Biochemist: The target is an antibiotic biosynthesis monooxygenase from Xanthomonadaceae: MKLDDWFGGANIVEARAKIVAILTAKPGQARALEELLRGMVAPSRAEPGNLRWDIWQDSAEPGRFVLDELYRDQAAVAAHRGTAHFQHYLAVIDTLAQRQAHVVLPFVVADLVPAPSTREPKPGDAT

The starting nanobody, numbered sequentially along its chain, is: DVQLVESGGGLVQPGGSLRLSCAASESISSINLLAWYRQGPGEQRELVAVIFRSGITAYADSVKGRFTISRDNAKNMVYLLMSNLRPEDTAVYYCNRDLDDPWGQGTQVTVSS

This is the structural model for those sequences.
């Protein structure tokens, strides 16, 4: 902990939270799994705390999907898990697929150099 | 709100058949997912079968090959044809859509052994 908050005066950014889910369809269930997942897209993306909800398909295993979910914070993950659409998905998913899901947090690493903005910040442009 | 009312349950012998009905108060033609669930005594509600608007169906492993879900959009009905019934199929059966609607009272199926 720094004793001098002047350099640490930057606000502590609330940690983002992700869900990474791997869904492997049971035999004969790949199309039903796809239908279930497609139905989750719009309502999950409409949640106030959702920043991303995307479906990725395994390049070698067509019946395996990976959900790439990003939330503002862990409270937003909890809100997602309390929604009717998530509870319905949870009630159906184990009939269709083997499911592995993890709530994950940022692990601090060296950052890449940010790409230049097309608009430079100005003193009067700061929020 | 779409109200869904289950009927068609009863007492049957092992190996028997029943057809459960689920009557909707409004058109179901635009509803993407319709499903049957069941809850045995002291058990959690479990999925039995789903039918999507596309006509794709899926079944719990315990009922696959014995139960058939169907939908009749013109009559606003969802059906569950149950055959080769077993004592473990004894439960209250419910139909529902994506869980935005309240659960109905269900219909009791009892398979006596």

Structural biologist: Every structure and binding outcome here is predicted by computer, not measured.

Biochemist: Asp100, in the nanobody's CDR3, rests against the target's Ala84. What's the verdict on Asp100 to Arg?

Structural biologist: Unfavourable, with weaker predicted binding, so the starting design remains the baseline. The variant has no reliable placement on the target. Reversing the charge and lengthening the side chain may each contribute.

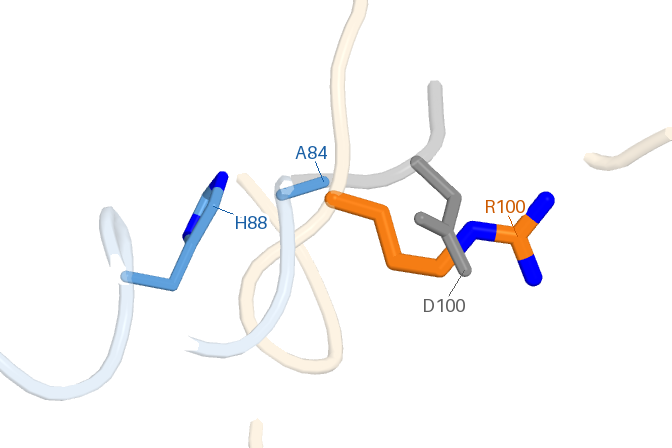
Asp100 to Arg near the target's Ala84 and His88, with the old side chain gray, the new one orange and target residues blue. These views use one predicted model apiece and draw its polar contacts as dashes; the text counts only contacts that most of the models share.

Biochemist: Thr57 in CDR2 grazes the target's Ala32, and Arg97 in CDR3 grazes its His88. In which direction do Thr57 to Val and Arg97 to Thr together push binding?

Structural biologist: Sharply upward in the prediction, and this becomes the baseline. Val57 makes no lasting contact, while Thr97's backbone hydrogen-bonds to His88. The nanobody's Leu33 stops packing against His88, and its Leu99 stops packing against the target's Gln87 and His88. Removing the long arginine may let CDR3 settle differently, but neither substitution can be credited alone.

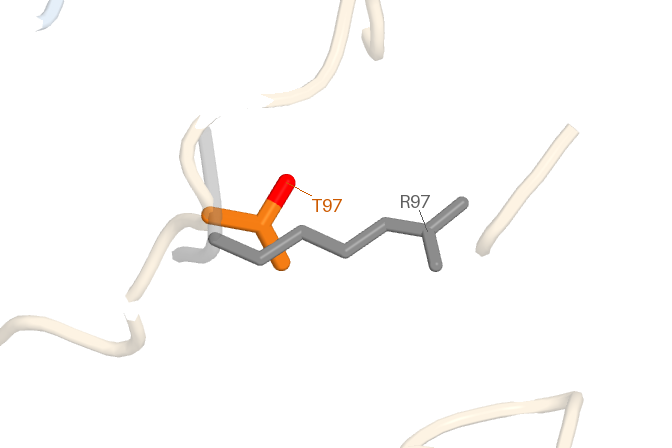
Arg97 to Thr, with no target residue near enough to draw.

Biochemist: Ser30 in CDR1 has no stable contact, while Ile56 in CDR2 lies against the target's Arg31, Ala32 and Glu35. Give me a call on Ser30 to Asp with Ile56 to Arg: keep, cut, or indifferent?

Structural biologist: Cut; predicted binding worsens greatly, and no convincing pose emerges. Putting a positive charge beside Arg31 in place of a hydrophobic contact could be costly, though Asp30 may share the blame.

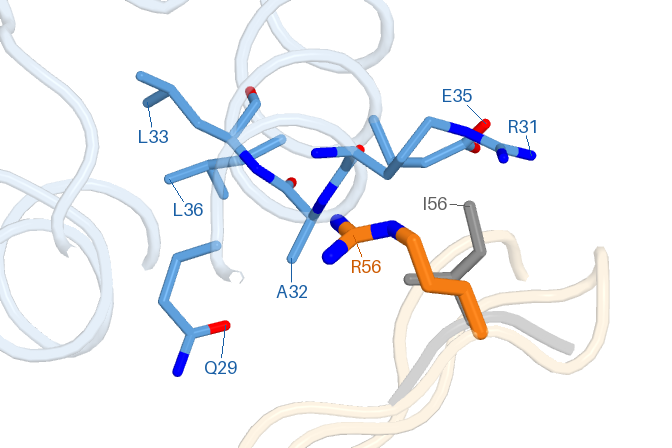
Ile56 to Arg, overlaid on the baseline pose near the target's Arg31, Ala32 and Glu35.

Biochemist: Ser54 in CDR2 hydrogen-bonds to the target's Glu35. Could Ser54 to Lys weaken the interaction?

Structural biologist: Yes, it likely weakens it severely, leaving the binding pose uncertain. Lysine looks like a natural partner for glutamate, but it may be too long to use the spot where serine's hydroxyl fits.

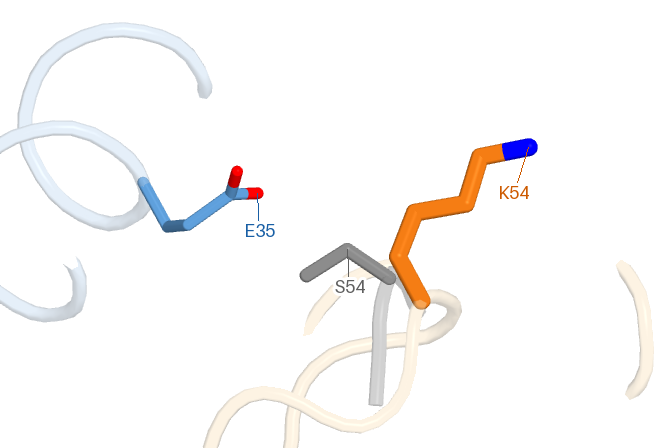
Ser54 to Lys, overlaid on the baseline pose beside the target's Glu35.

Biochemist: In CDR1, Asn32 brushes the target's Glu35 and Gly39, and Leu33 brushes its Leu36 and Val92. What's the verdict on Asn32 to Asp plus Leu33 to Ile?

Structural biologist: Strongly unfavourable in the model, with no dependable pose. Asp32 could repel Glu35, or isoleucine's branching near the backbone could disturb the loop. The pair doesn't separate those explanations.

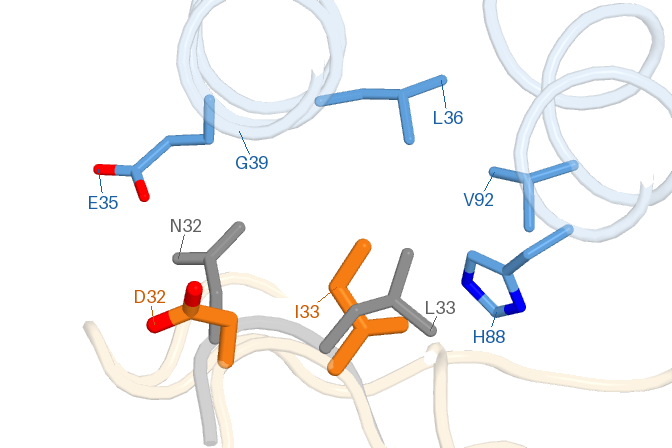
Asn32 to Asp and Leu33 to Ile near the target's Glu35, Leu36, Gly39, His88 and Val92.

Biochemist: Leu99 in CDR3 now hydrogen-bonds through its backbone to the target's His88. Which way does Leu99 to Lys push binding?

Structural biologist: Upward, by prediction, so Lys99 joins Val57 and Thr97 in the baseline. The same backbone bond persists, so the contacts don't explain the gain. Perhaps lysine tolerates exposure to water better than a leucine with little to pack against.

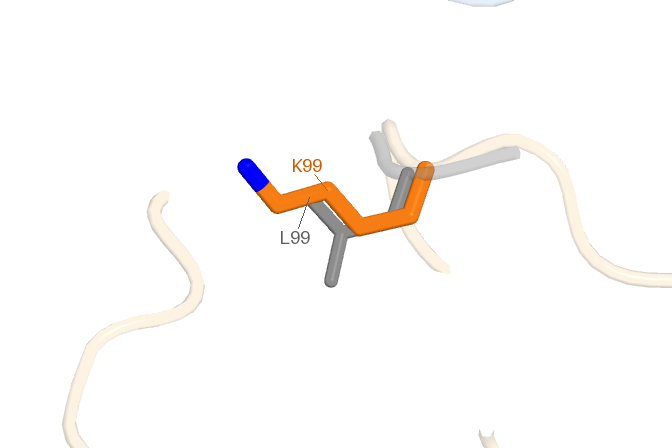
Leu99 to Lys, with no target residue within drawing range.

Biochemist: Lys99 holds that bond to His88, while nearby Asp101 has no consistent target contact. Keep, cut, or indifferent on Lys99 to Trp with Asp101 to Gly?

Structural biologist: Cut; computed binding falls steeply. Trp99 only skims the target's Ala84 and His88, without the hydrogen bond, and Gly101 makes no stable contact. The bulky ring may displace the backbone, although glycine could also alter the loop.

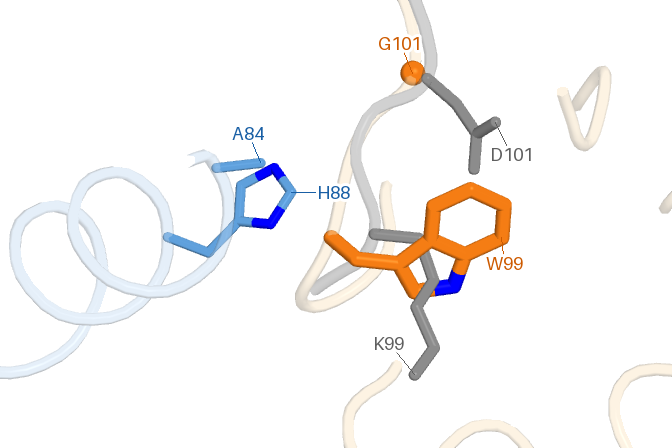
Lys99 to Trp and Asp101 to Gly near the target's Ala84 and His88.

Biochemist: Tyr59 in CDR2 lightly touches the target's Thr95, and Asp100 still sits against its Ala84. Could Tyr59 to Leu with Asp100 to Thr weaken the interaction?

Structural biologist: Yes, a large loss is expected. Leu59 grazes the target's Gln29 and Thr95, Thr100 loses steady contact, and Lys99's bond to His88 disappears. Those CDR3 losses make me suspect Thr100, but it isn't isolated.

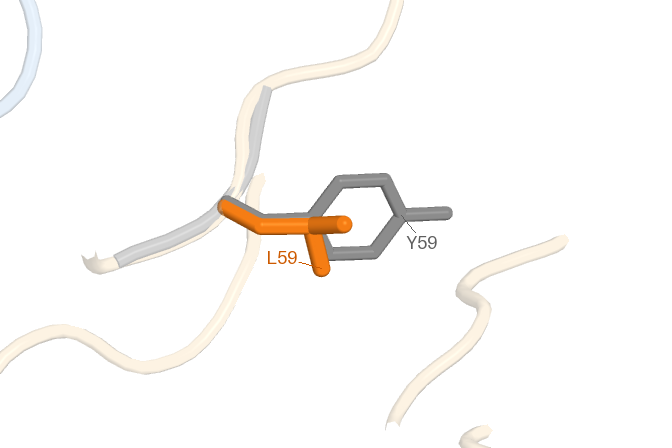
Tyr59 to Leu, with no target residue close enough to show.

Biochemist: Phe52 in CDR2 packs against the target's Ala32, Glu35 and Leu36. What's the verdict on Phe52 to Ile?

Structural biologist: Very unfavourable; predicted binding is much weaker, and the model can't place the nanobody with confidence. Isoleucine is hydrophobic too, but probably can't cover this helical surface as the broad, flat ring does.

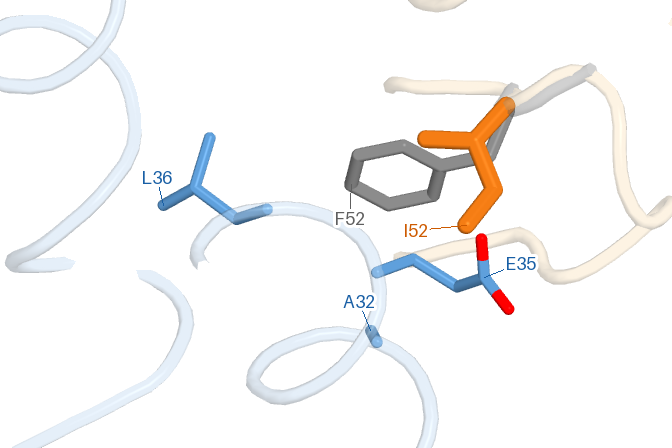
Phe52 to Ile, overlaid on the baseline pose by the target's Ala32, Glu35 and Leu36.

Biochemist: Back to Tyr59 and its light touch on the target's Thr95. In which direction does Tyr59 to Arg push binding?

Structural biologist: Nowhere much; predicted binding stays put, and the baseline keeps tyrosine. Arg59 just brushes the target's Gln29 and Thr95. The position seems peripheral enough to accept another large polar side chain.

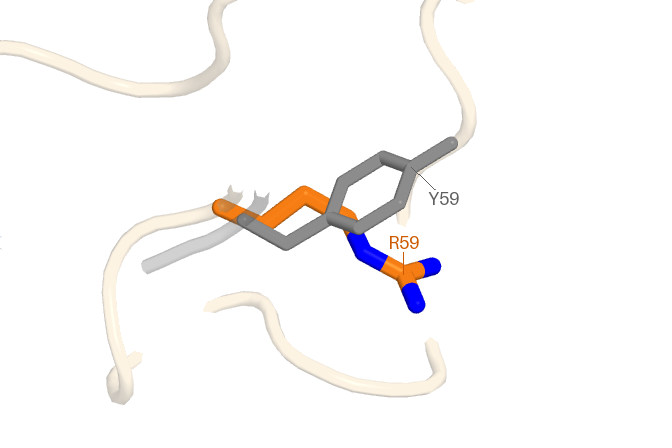
Tyr59 to Arg, with no target residue near enough to appear.

Biochemist: The nanobody's Ser54 still hydrogen-bonds to the target's Glu35. What's your call on Ser54 to Tyr?

Structural biologist: Cut; modelled binding worsens. Tyr54 loses that bond and finds no lasting contact. Its hydroxyl sits much farther from the backbone, so, as with lysine, the problem may be length.

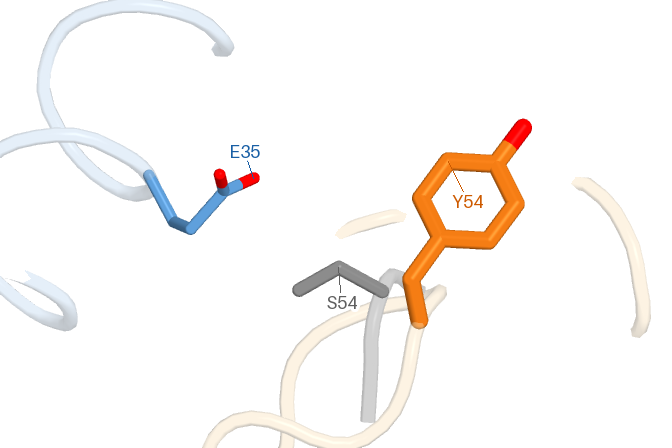
Ser54 to Tyr beside the target's Glu35.

Biochemist: Val57 in CDR2 has no persistent contact with the target. Could Val57 to Tyr weaken the interaction?

Structural biologist: Unlikely; it's predicted to stay similar, and valine remains. Tyr57 reaches the target's Gln29 and Ala32, but only glancingly. There seems to be room for a ring, with little to gain from one.

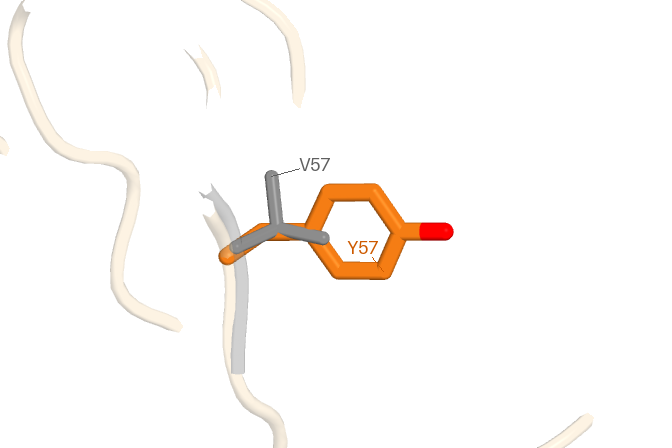
Val57 to Tyr, with no target residue within drawing range.

Biochemist: Take Asp100 again, resting on the target's Ala84. What's the verdict on Asp100 to Gln?

Structural biologist: Unfavourable, with far weaker predicted binding. Gln100 still packs against Ala84, so that contact doesn't explain the loss. Arginine, threonine and glutamine all remove the carboxylate, which suggests aspartate's charge or geometry matters, perhaps in shaping CDR3.

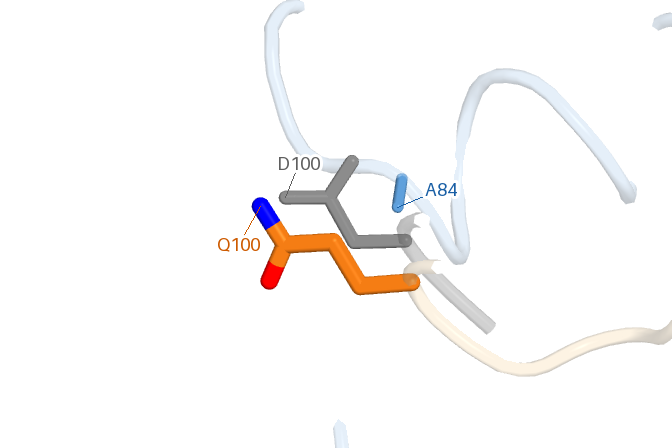
Asp100 to Gln next to the target's Ala84.

Biochemist: The nanobody's Ile56 lies against the target's Arg31, Ala32 and Glu35, while its Asp101 has no steady partner there. Which way do Ile56 to Pro and Asp101 to Gly push binding?

Structural biologist: Downward, in the model. Pro56 keeps all three contacts, Gly101 gains none, and the nanobody's Phe52 adds packing against the target's Leu96. However, Asp100 comes away from Ala84. That may be the cost, but either substitution could be responsible.

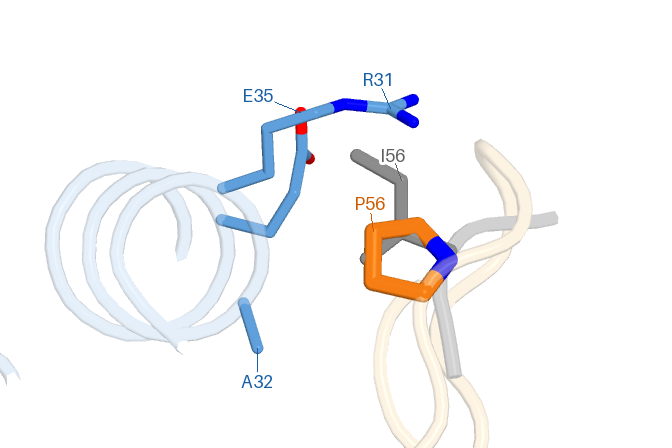
Ile56 to Pro against the target's Arg31, Ala32 and Glu35.

Biochemist: And your call on Ile56 to Pro alone, starting from those same three contacts?

Structural biologist: Cut; predicted binding worsens greatly. Pro56 retains Arg31 and Ala32 but loses Glu35, although Phe52 again reaches Leu96. Proline's shorter reach and constrained backbone probably suit this spot poorly. The loss is larger than with Gly101 present, so glycine appears to soften it here.

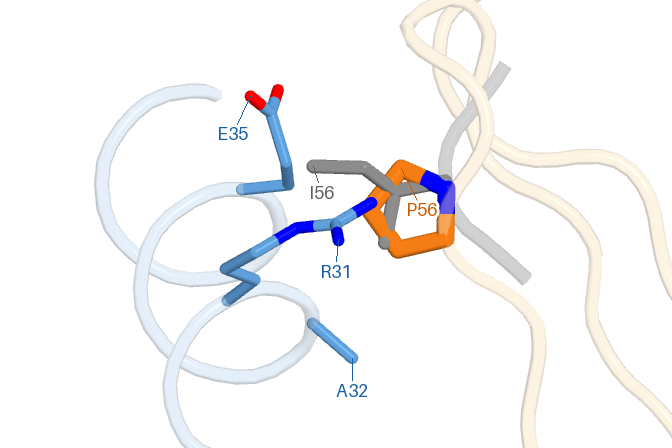
Ile56 to Pro alone, by the target's Arg31, Ala32 and Glu35.

Biochemist: Ala58 in CDR2 lightly touches the target's Gln29, Ala32 and Leu96. Could Ala58 to Gly weaken the interaction?

Structural biologist: Yes, it likely weakens it a great deal. Gly58 keeps those light touches, and two hydrogen bonds even appear: from the nanobody's Tyr59 backbone to Gln29, and from its Lys64 to the backbone of the target's Pro27. The contacts don't account for the drop. Losing the methyl group may leave a gap or loosen the strand.

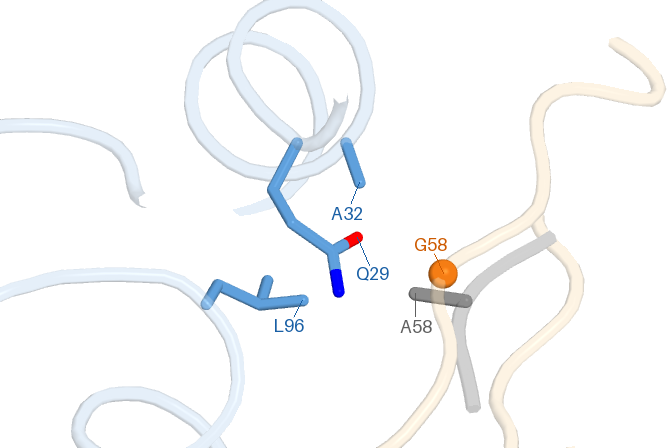
Ala58 to Gly near the target's Gln29, Ala32 and Leu96.

Biochemist: The nanobody's Ile56 covers the target's Arg31, Ala32 and Glu35, and its Tyr59 skims Thr95. What's the verdict on Ile56 to Phe with Tyr59 to Ile?

Structural biologist: Strongly unfavourable by prediction, with no trustworthy pose. The ring may crowd the helix at position 56, but isoleucine at 59 could also hurt, since the leucine-containing variant fared badly too.

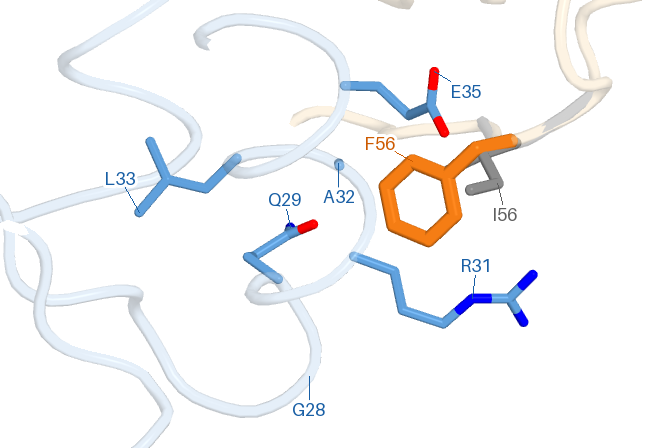
Ile56 to Phe, overlaid on the baseline pose near the target's Gln29, Arg31, Ala32 and Glu35.

Biochemist: Which design comes out best overall?

Structural biologist: The one carrying Thr57 to Val, Arg97 to Thr and Leu99 to Lys. Its predicted binding is far better than the starting design's, though the modelled interface is only moderately confident. Its sequence is: DVQLVESGGGLVQPGGSLRLSCAASESISSINLLAWYRQGPGEQRELVAVIFRSGIVAYADSVKGRFTISRDNAKNMVYLLMSNLRPEDTAVYYCNTDKDDPWGQGTQVTVSS

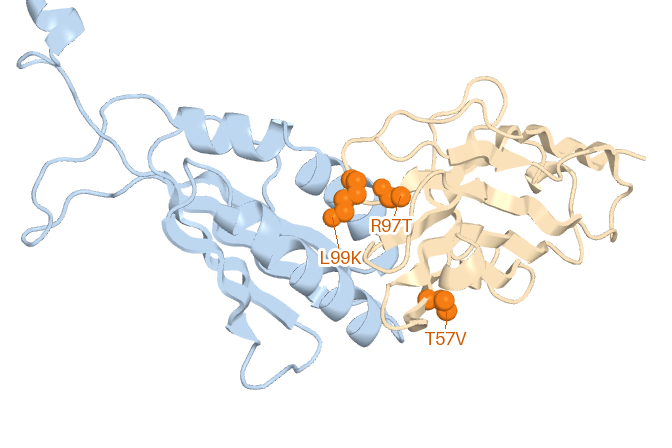
The final complex, with the target pale blue, the nanobody pale orange and side chains changed from the start as orange spheres.

Biochemist: So what does this target want from a binder?

Structural biologist: The predictions favour gripping two helical stretches. On the target's Arg31 to Leu36 stretch, they favour CDR2 with an aromatic Phe52, a branched hydrophobic Ile56, and a small Ser54 hydrogen-bonding to Glu35. Nearby, alanine is preferred to glycine at the nanobody's position 58.

On the other stretch, the target's His88 packs against the nanobody's Asn96 and hydrogen-bonds to the backbones of Thr97 and Lys99, with lysine preferred to leucine. Asp100 rests on the target's Ala84, while framework Tyr37 covers Ala91 and Leu47 covers Val92 and Thr95.

The nanobody tolerates tyrosine at 57 and arginine at 59, without predicted gain. The models argue against long side chains at 54, proline at 56, losing the ring at 52 and replacing Asp100. Extra contacts alone are a poor reason to expect tighter binding.